Scientist: The target is an MPN domain-containing protein from Candidatus Hadarchaeia.

Target sequence: MKLRIKSSDIRKIEGHALESFPNECVGLMIGKTQKNVFETIEVVRAKNTLNSPVAFEADPQFVYDVYKDAEKRGLQLIGIYHSHPNLRAYVSARDAEFMKFWGRLVWLILGVGRDEIVERKAFMMKDGKVYEVEVEIVGS

Starting nanobody, numbered sequentially along the chain: QVQLVESGGGLVQAGGSLRLSCAASGSLDDDSIMGWYRQAPGKQRELVAAINYDGITLYADSVKGRFTLSRDNAKNTVYLQMNSLKPEDTAVYYCNVLQSQPYWGQGTQVTVSS

Computed backbone of the complex, before any changes:
Amino acid sequence: MKLRIKSSDIRKIEGHALESFPNECVGLMIGKTQKNVFETIEVVRAKNTLNSPVAFEADPQFVYDVYKDAEKRGLQLIGIYHSHPNLRAYVSARDAEFMKFWGRLVWLILGVGRDEIVERKAFMMKDGKVYEVEVEIVGS
Amino acid sequence: QVQLVESGGGLVQAGGSLRLSCAASGSLDDDSIMGWYRQAPGKQRELVAAINYDGITLYADSVKGRFTLSRDNAKNTVYLQMNSLKPEDTAVYYCNVLQSQPYWGQGTQVTVSS
């Protein structure tokens, strides 16, 4: 299992995380799934409705609208990203709740400081268990 | 087309309970999401709880442990059990179904007196 993402898209995600510091950011990854590869084609920022440094929440209405718009274009919602201000990239108990609800998505988590990205890792949930997913960054 | 019929709102004393129901007429997709949002005067509409077709739930932090959302797919109905109600829960509660397009109920008033 791997998440494939262009360097330009990873920079957009990292920029969103840095701009949102000290609050958690959240956003969506749209693309295609083939076998064991989740290929990102588009990144969409979402609003963290909590405006919190320790939690995020994305409006299910917004996530669903993005999901359905992607289907109309022959694409899929393949993943969600969010940031952990002043922490490393790990799956928290709250993150696991969202992973269960949204199903088979790749979760890209960024540990972020005031001026830097400390760490980025991807995860999936299968049968209630969390697995780390390889992140493959490709040229734009 | 989907039409939503809400019921169960009203006036209740703090600490009390209410159960909201929302029945959807028409066919729901197997990826549909049903739920409840609420809007207090002067505030933006906020998520209360959502449930996917497989019965997995999400709750707003302000209602966790007090509210329970359940879904009956055979009846296309969701139930929101609201326990330990607080004056802060006073709002218009809107049923919502997300599928090919979003559908909203007319809203039902919940008023919690101190």

Colleague: All structures and outcomes here are computed, and none has been confirmed by experiment.

Scientist: The first step pairs N52I with L98W. In CDR2, N52 hydrogen-bonds to the backbone of target F101; in CDR3, L98 rests against target Q61 and Y64.

Colleague: The modelled interface deteriorates sharply, leaving no reliable pose. Isoleucine cannot make that side-chain hydrogen bond and tryptophan may be too bulky, so either could be responsible.

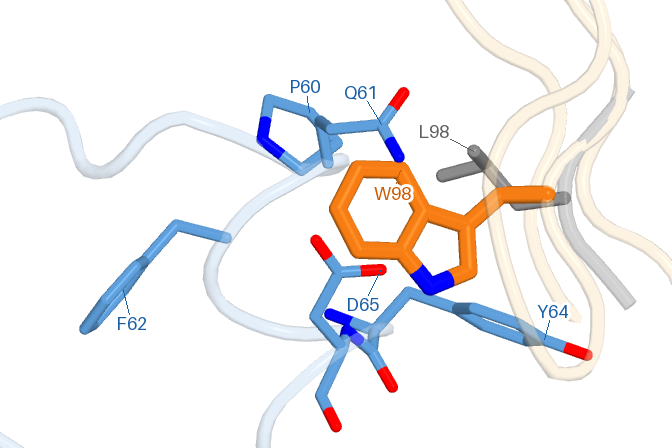
L98W overlaid on the earlier pose near target Q61 and Y64, with the old side chain gray, the new one orange and target residues blue. Throughout, dashed lines are the polar contacts of just the one model drawn; the description keeps to bonds found in a majority of the models.

Scientist: What about N96P and L98G? CDR3's N96 only grazes target Q61, beside L98's contacts.

Colleague: The pair ranks far lower, with no trustworthy placement. Glycine removes the leucine's packing surface, and proline may distort the loop's base.

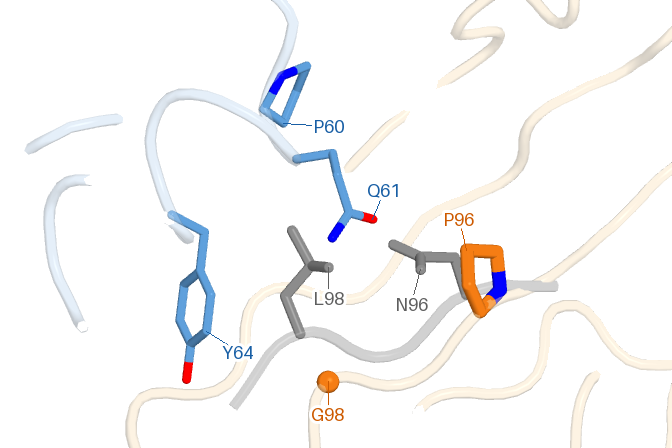
L98G and N96P overlaid on the earlier pose near target P60, Q61 and Y64.

Scientist: Next are A50F, N52Q and L58A in CDR2. All three original residues touch target F101, and L58 also meets target F98.

Colleague: They are predicted to be severely damaging, and the pose becomes uncertain. Crowding at 50, a longer amide at 52 and a cavity at 58 are all plausible causes.

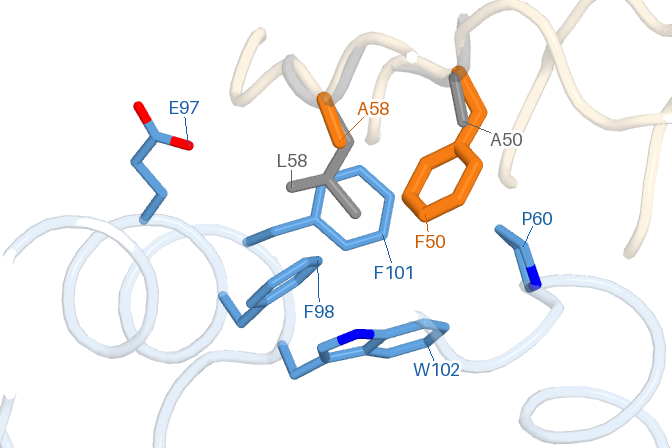
L58A and A50F overlaid on the earlier pose near target F98 and F101.

Scientist: And L58K, L98I and S100R? The leucines cover target aromatics, while S100's backbone hydrogen-bonds to target Y64.

Colleague: Predicted affinity falls steeply, with no convincing complex. Two new positive charges may suit those aromatic surfaces poorly, though the branched isoleucine could also interfere.

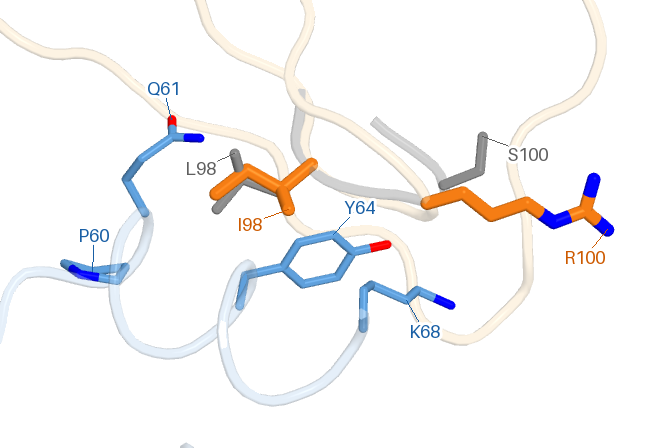
L98I and S100R overlaid on the earlier pose near target Q61, Y64 and K68.

Scientist: How about I56V with T57A? In CDR2, I56 lies against target K100 and F101, and T57 just brushes F101.

Colleague: The modelled interface improves, making this the current lead. V56 keeps both contacts and A57 stays peripheral. Smaller side chains evidently suffice, but the contacts don't explain the gain.

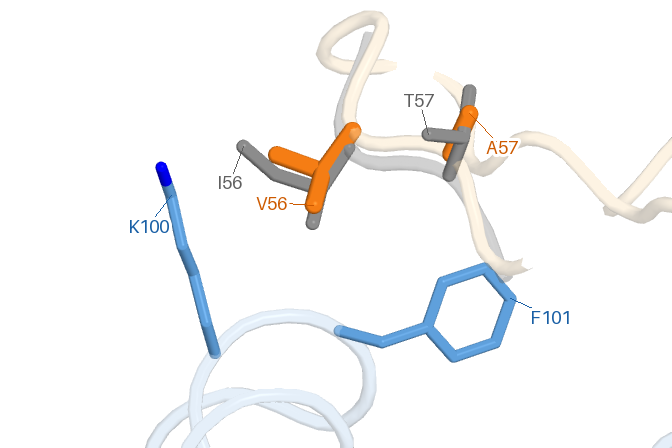
I56V and T57A beside target K100 and F101.

Scientist: Then I51L and N96F? I51 hardly reaches target F101, and N96 has no consistent partner in this lead.

Colleague: The variant underperforms in silico. Neither new residue adds a contact, V56 loses target F101, and the binder's D61 approaches the like-charged target E97. An indirect shift in the loops may be responsible.

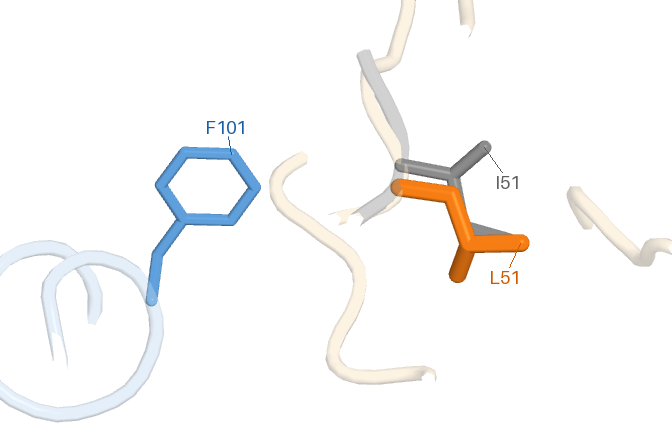
I51L near target F101.

Scientist: Consider I33V, Q99N and S100G. CDR1's I33 contacts target Y64, F101 and W102, while Q99 and S100 now only skim Y64.

Colleague: This ranks higher and becomes the current lead. V33 retains only target F101 and N99 stays marginal, but G100's backbone hydrogen-bonds to target Y64. The binder's Y37 and A50 gain packing against target D59 and P60, respectively, although L98 loses P60. Glycine may help CDR3 settle, but no swap is isolated.

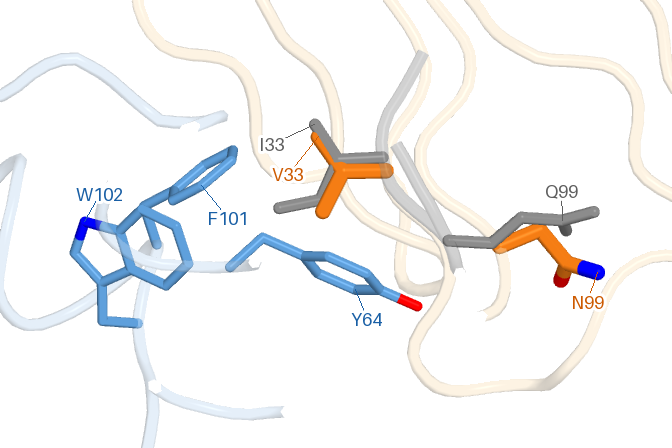
I33V and Q99N near target Y64, F101 and W102.

Scientist: What of D31S, N52S and G100R? CDR1's D31 hydrogen-bonds to target Y67 and forms a salt bridge with target K68. N52 and G100 make their hydrogen bonds to target F101 and Y64.

Colleague: Predicted affinity drops heavily, and no dependable pose emerges. Serine lacks aspartate's charge and asparagine's reach, while arginine may crowd CDR3.

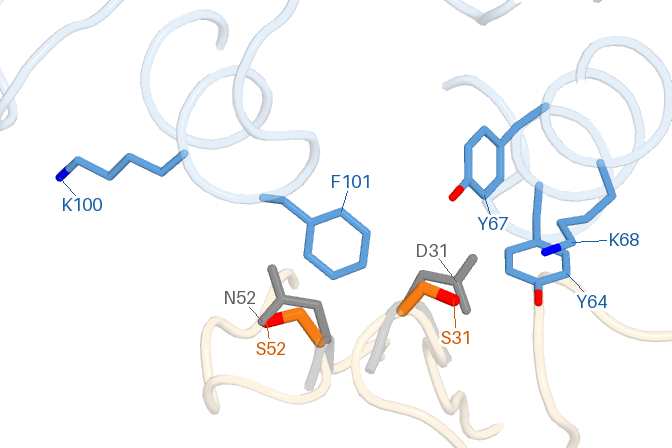
D31S and N52S overlaid on the earlier pose near target Y67, K68 and F101.

Scientist: Suppose we take N52M and Q101M. N52 both touches and hydrogen-bonds to target F101; the binder's Q101 scarcely meets target Y64.

Colleague: That ranks far lower, without a credible pose. Since Q101 contributes so little contact, losing N52's amide is the likelier cause.

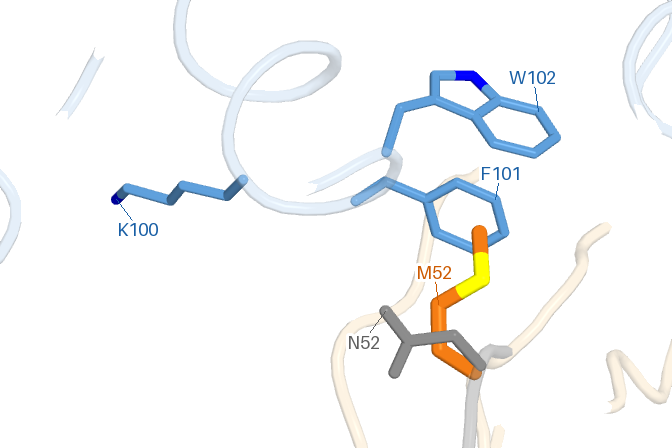
N52M overlaid on the earlier pose near target K100, F101 and W102.

Scientist: And V56W with A57K? V56 sits against target K100 and F101, with A57 at the fringe.

Colleague: The modelled interface deteriorates. W56 touches the same two residues and K57 remains marginal, so the bulk adds no partners. Positive charge near target K100 might also be unwelcome.

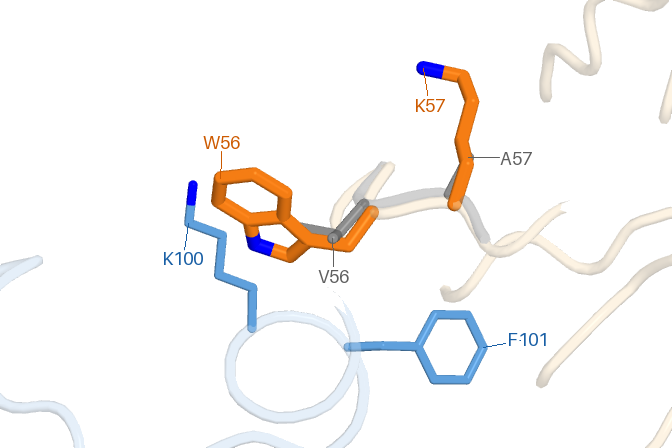
V56W and A57K beside target K100 and F101.

Scientist: Now N52I, G100L and P102T. Besides the hydrogen bonds from N52 and G100, this involves CDR3's P102, which leans on target Q61.

Colleague: The set underperforms badly in silico and cannot be placed reliably. Again the amide at 52 is gone, and replacing glycine and proline probably reshapes CDR3.

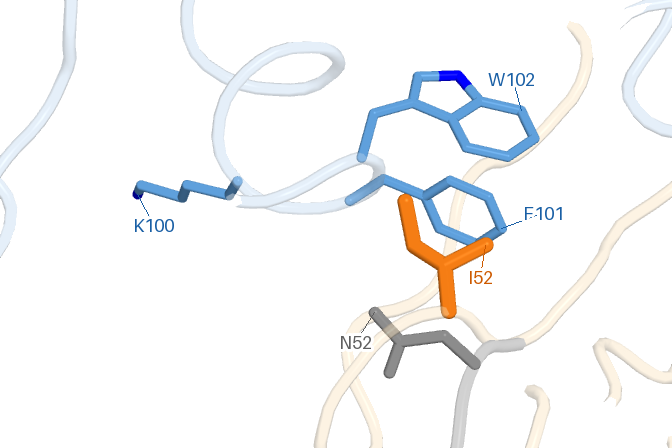
N52I overlaid on the earlier pose near target K100, F101 and W102.

Scientist: What about A57R and P102E, from a faint contact with target F101 and a firmer one with target Q61?

Colleague: Predicted affinity falls. R57 stays peripheral, while E102 gives up target Q61 and sits near target D65, where repulsion is likely. Elsewhere, the binder's L47 gains target E57, but A50 loses target P60 and L58 loses target E97.

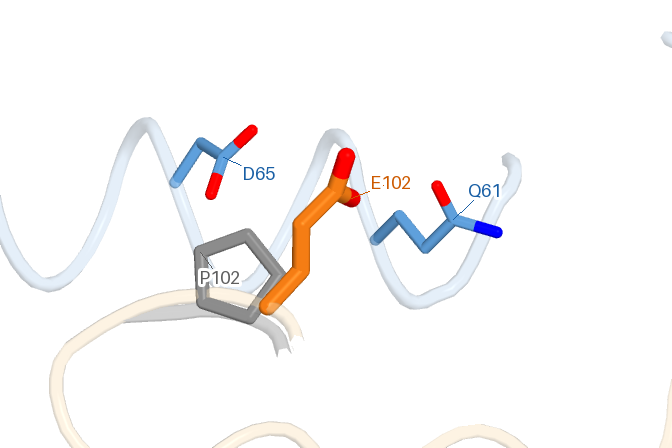
P102E near target Q61 and D65.

Scientist: Take A50Q, L58H and L98V. A50 touches target P60 and F101, L58 spans target E97, F98 and F101, and L98 covers target Q61 and Y64.

Colleague: They rank much lower, with the pose unresolved. Polar groups probably fit the hydrophobic patch poorly, and valine may be too short.

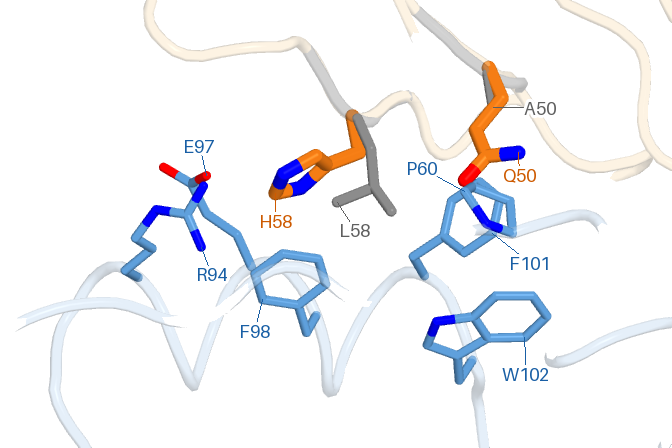
L58H and A50Q overlaid on the earlier pose near target P60, F98 and F101.

Scientist: How do D31T and N96L fare? D31 engages target Y67 and K68, though it is also near the acidic target E71; N96 grazes target Q61.

Colleague: The modelled interface deteriorates greatly. T31 holds no stable contact, L96 remains marginal, and A50 loses target P60. The missing salt bridge and hydrogen bond seem to outweigh any relief from repulsion.

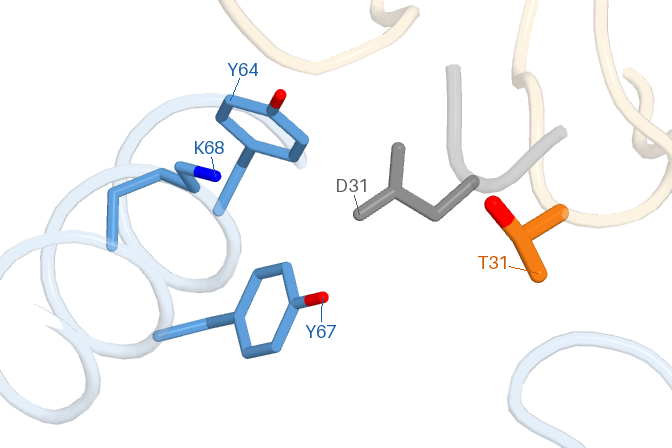
D31T near target Y64, Y67 and K68.

Scientist: Then V56I, L58I and L98F? V56 and L58 share target F101, and L98 meets target Q61 and Y64.

Colleague: The combination is predicted to be strongly damaging, yet most contacts survive. I58 loses target E97, and D31 loses its packing against target Y67. Perhaps the larger F98 nudges the binder aside, but the contacts don't account for so large a drop.

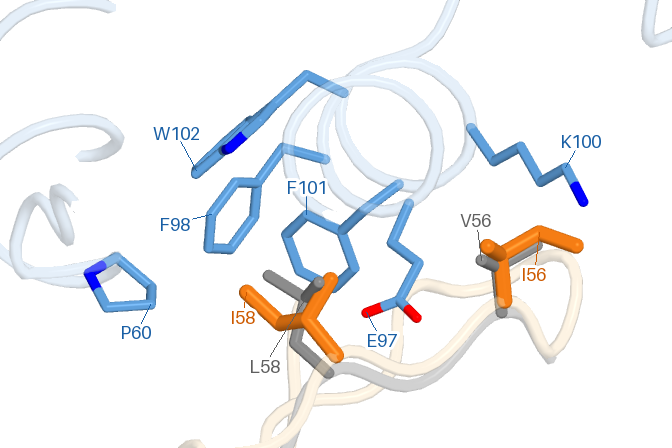
L58I and V56I near target F98, K100 and F101.

Scientist: And L58P with L98M, replacing the leucines on target F98 and F101 and on target Q61 and Y64?

Colleague: Predicted affinity plunges, and no pose is convincing. Proline may disrupt the strand, and flexible methionine may fit less snugly.

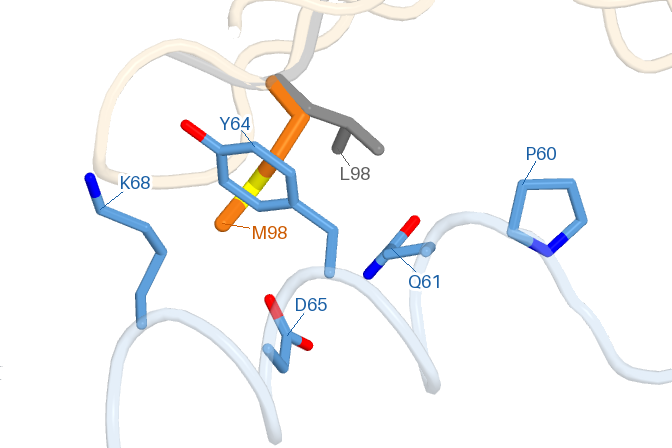
L98M overlaid on the earlier pose near target Q61 and Y64.

Scientist: What about V33I and L58I? V33 touches only target F101, while L58 reaches target E97, F98 and F101.

Colleague: The pair outperforms the current lead in silico and is kept. I33 regains target W102, probably through its extra carbon, and I58 holds both phenylalanines while releasing target E97. The credit can't be divided, but I58's presence here makes L98F more suspect in the earlier loss.

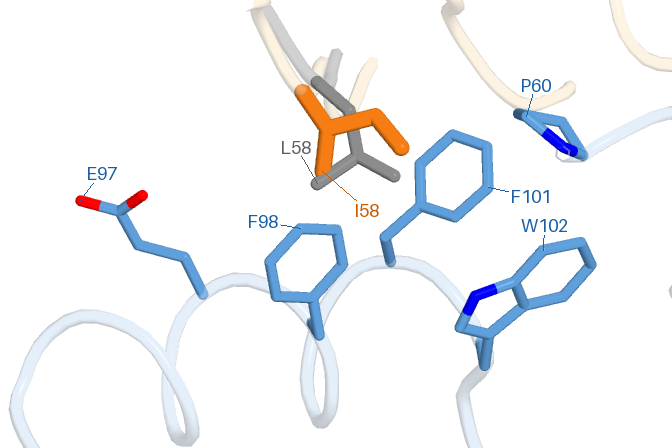
L58I near target E97, F98 and F101.

Scientist: Which design is best overall?

Colleague: That one, carrying I56V, T57A, L58I, Q99N and S100G. It ranks far above the start, with a confidently predicted interface.

Final sequence: QVQLVESGGGLVQAGGSLRLSCAASGSLDDDSIMGWYRQAPGKQRELVAAINYDGVAIYADSVKGRFTLSRDNAKNTVYLQMNSLKPEDTAVYYCNVLNGQPYWGQGTQVTVSS

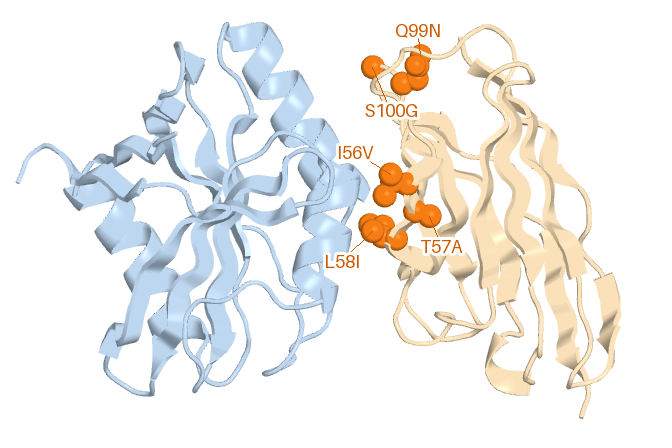
The final complex, target pale blue and binder pale orange, with side chains that differ from the start as orange spheres.

Scientist: So what does this target want from a binder?

Colleague: The predictions favor compact hydrophobic side chains around target F98, F101 and W102: I33, A50, V56 and I58, with N52 bonding to F101's backbone. Along the helix bearing target Q61 and Y64, they favor L98, G100 and P102.

Polar anchors surround this core. The binder's D31 pairs with target Y67 and K68, and its framework Y37, D61 and K64 meet target D59, R94 and E97. Framework L47 covers target P60, though these framework positions were never varied.

Every variant replacing D31, N52 or L98 ranks far lower, always alongside other swaps. The predictions also argue against bulky or polar residues on the aromatic patch, long basic ones at 57, and an acid at 102 facing target D65.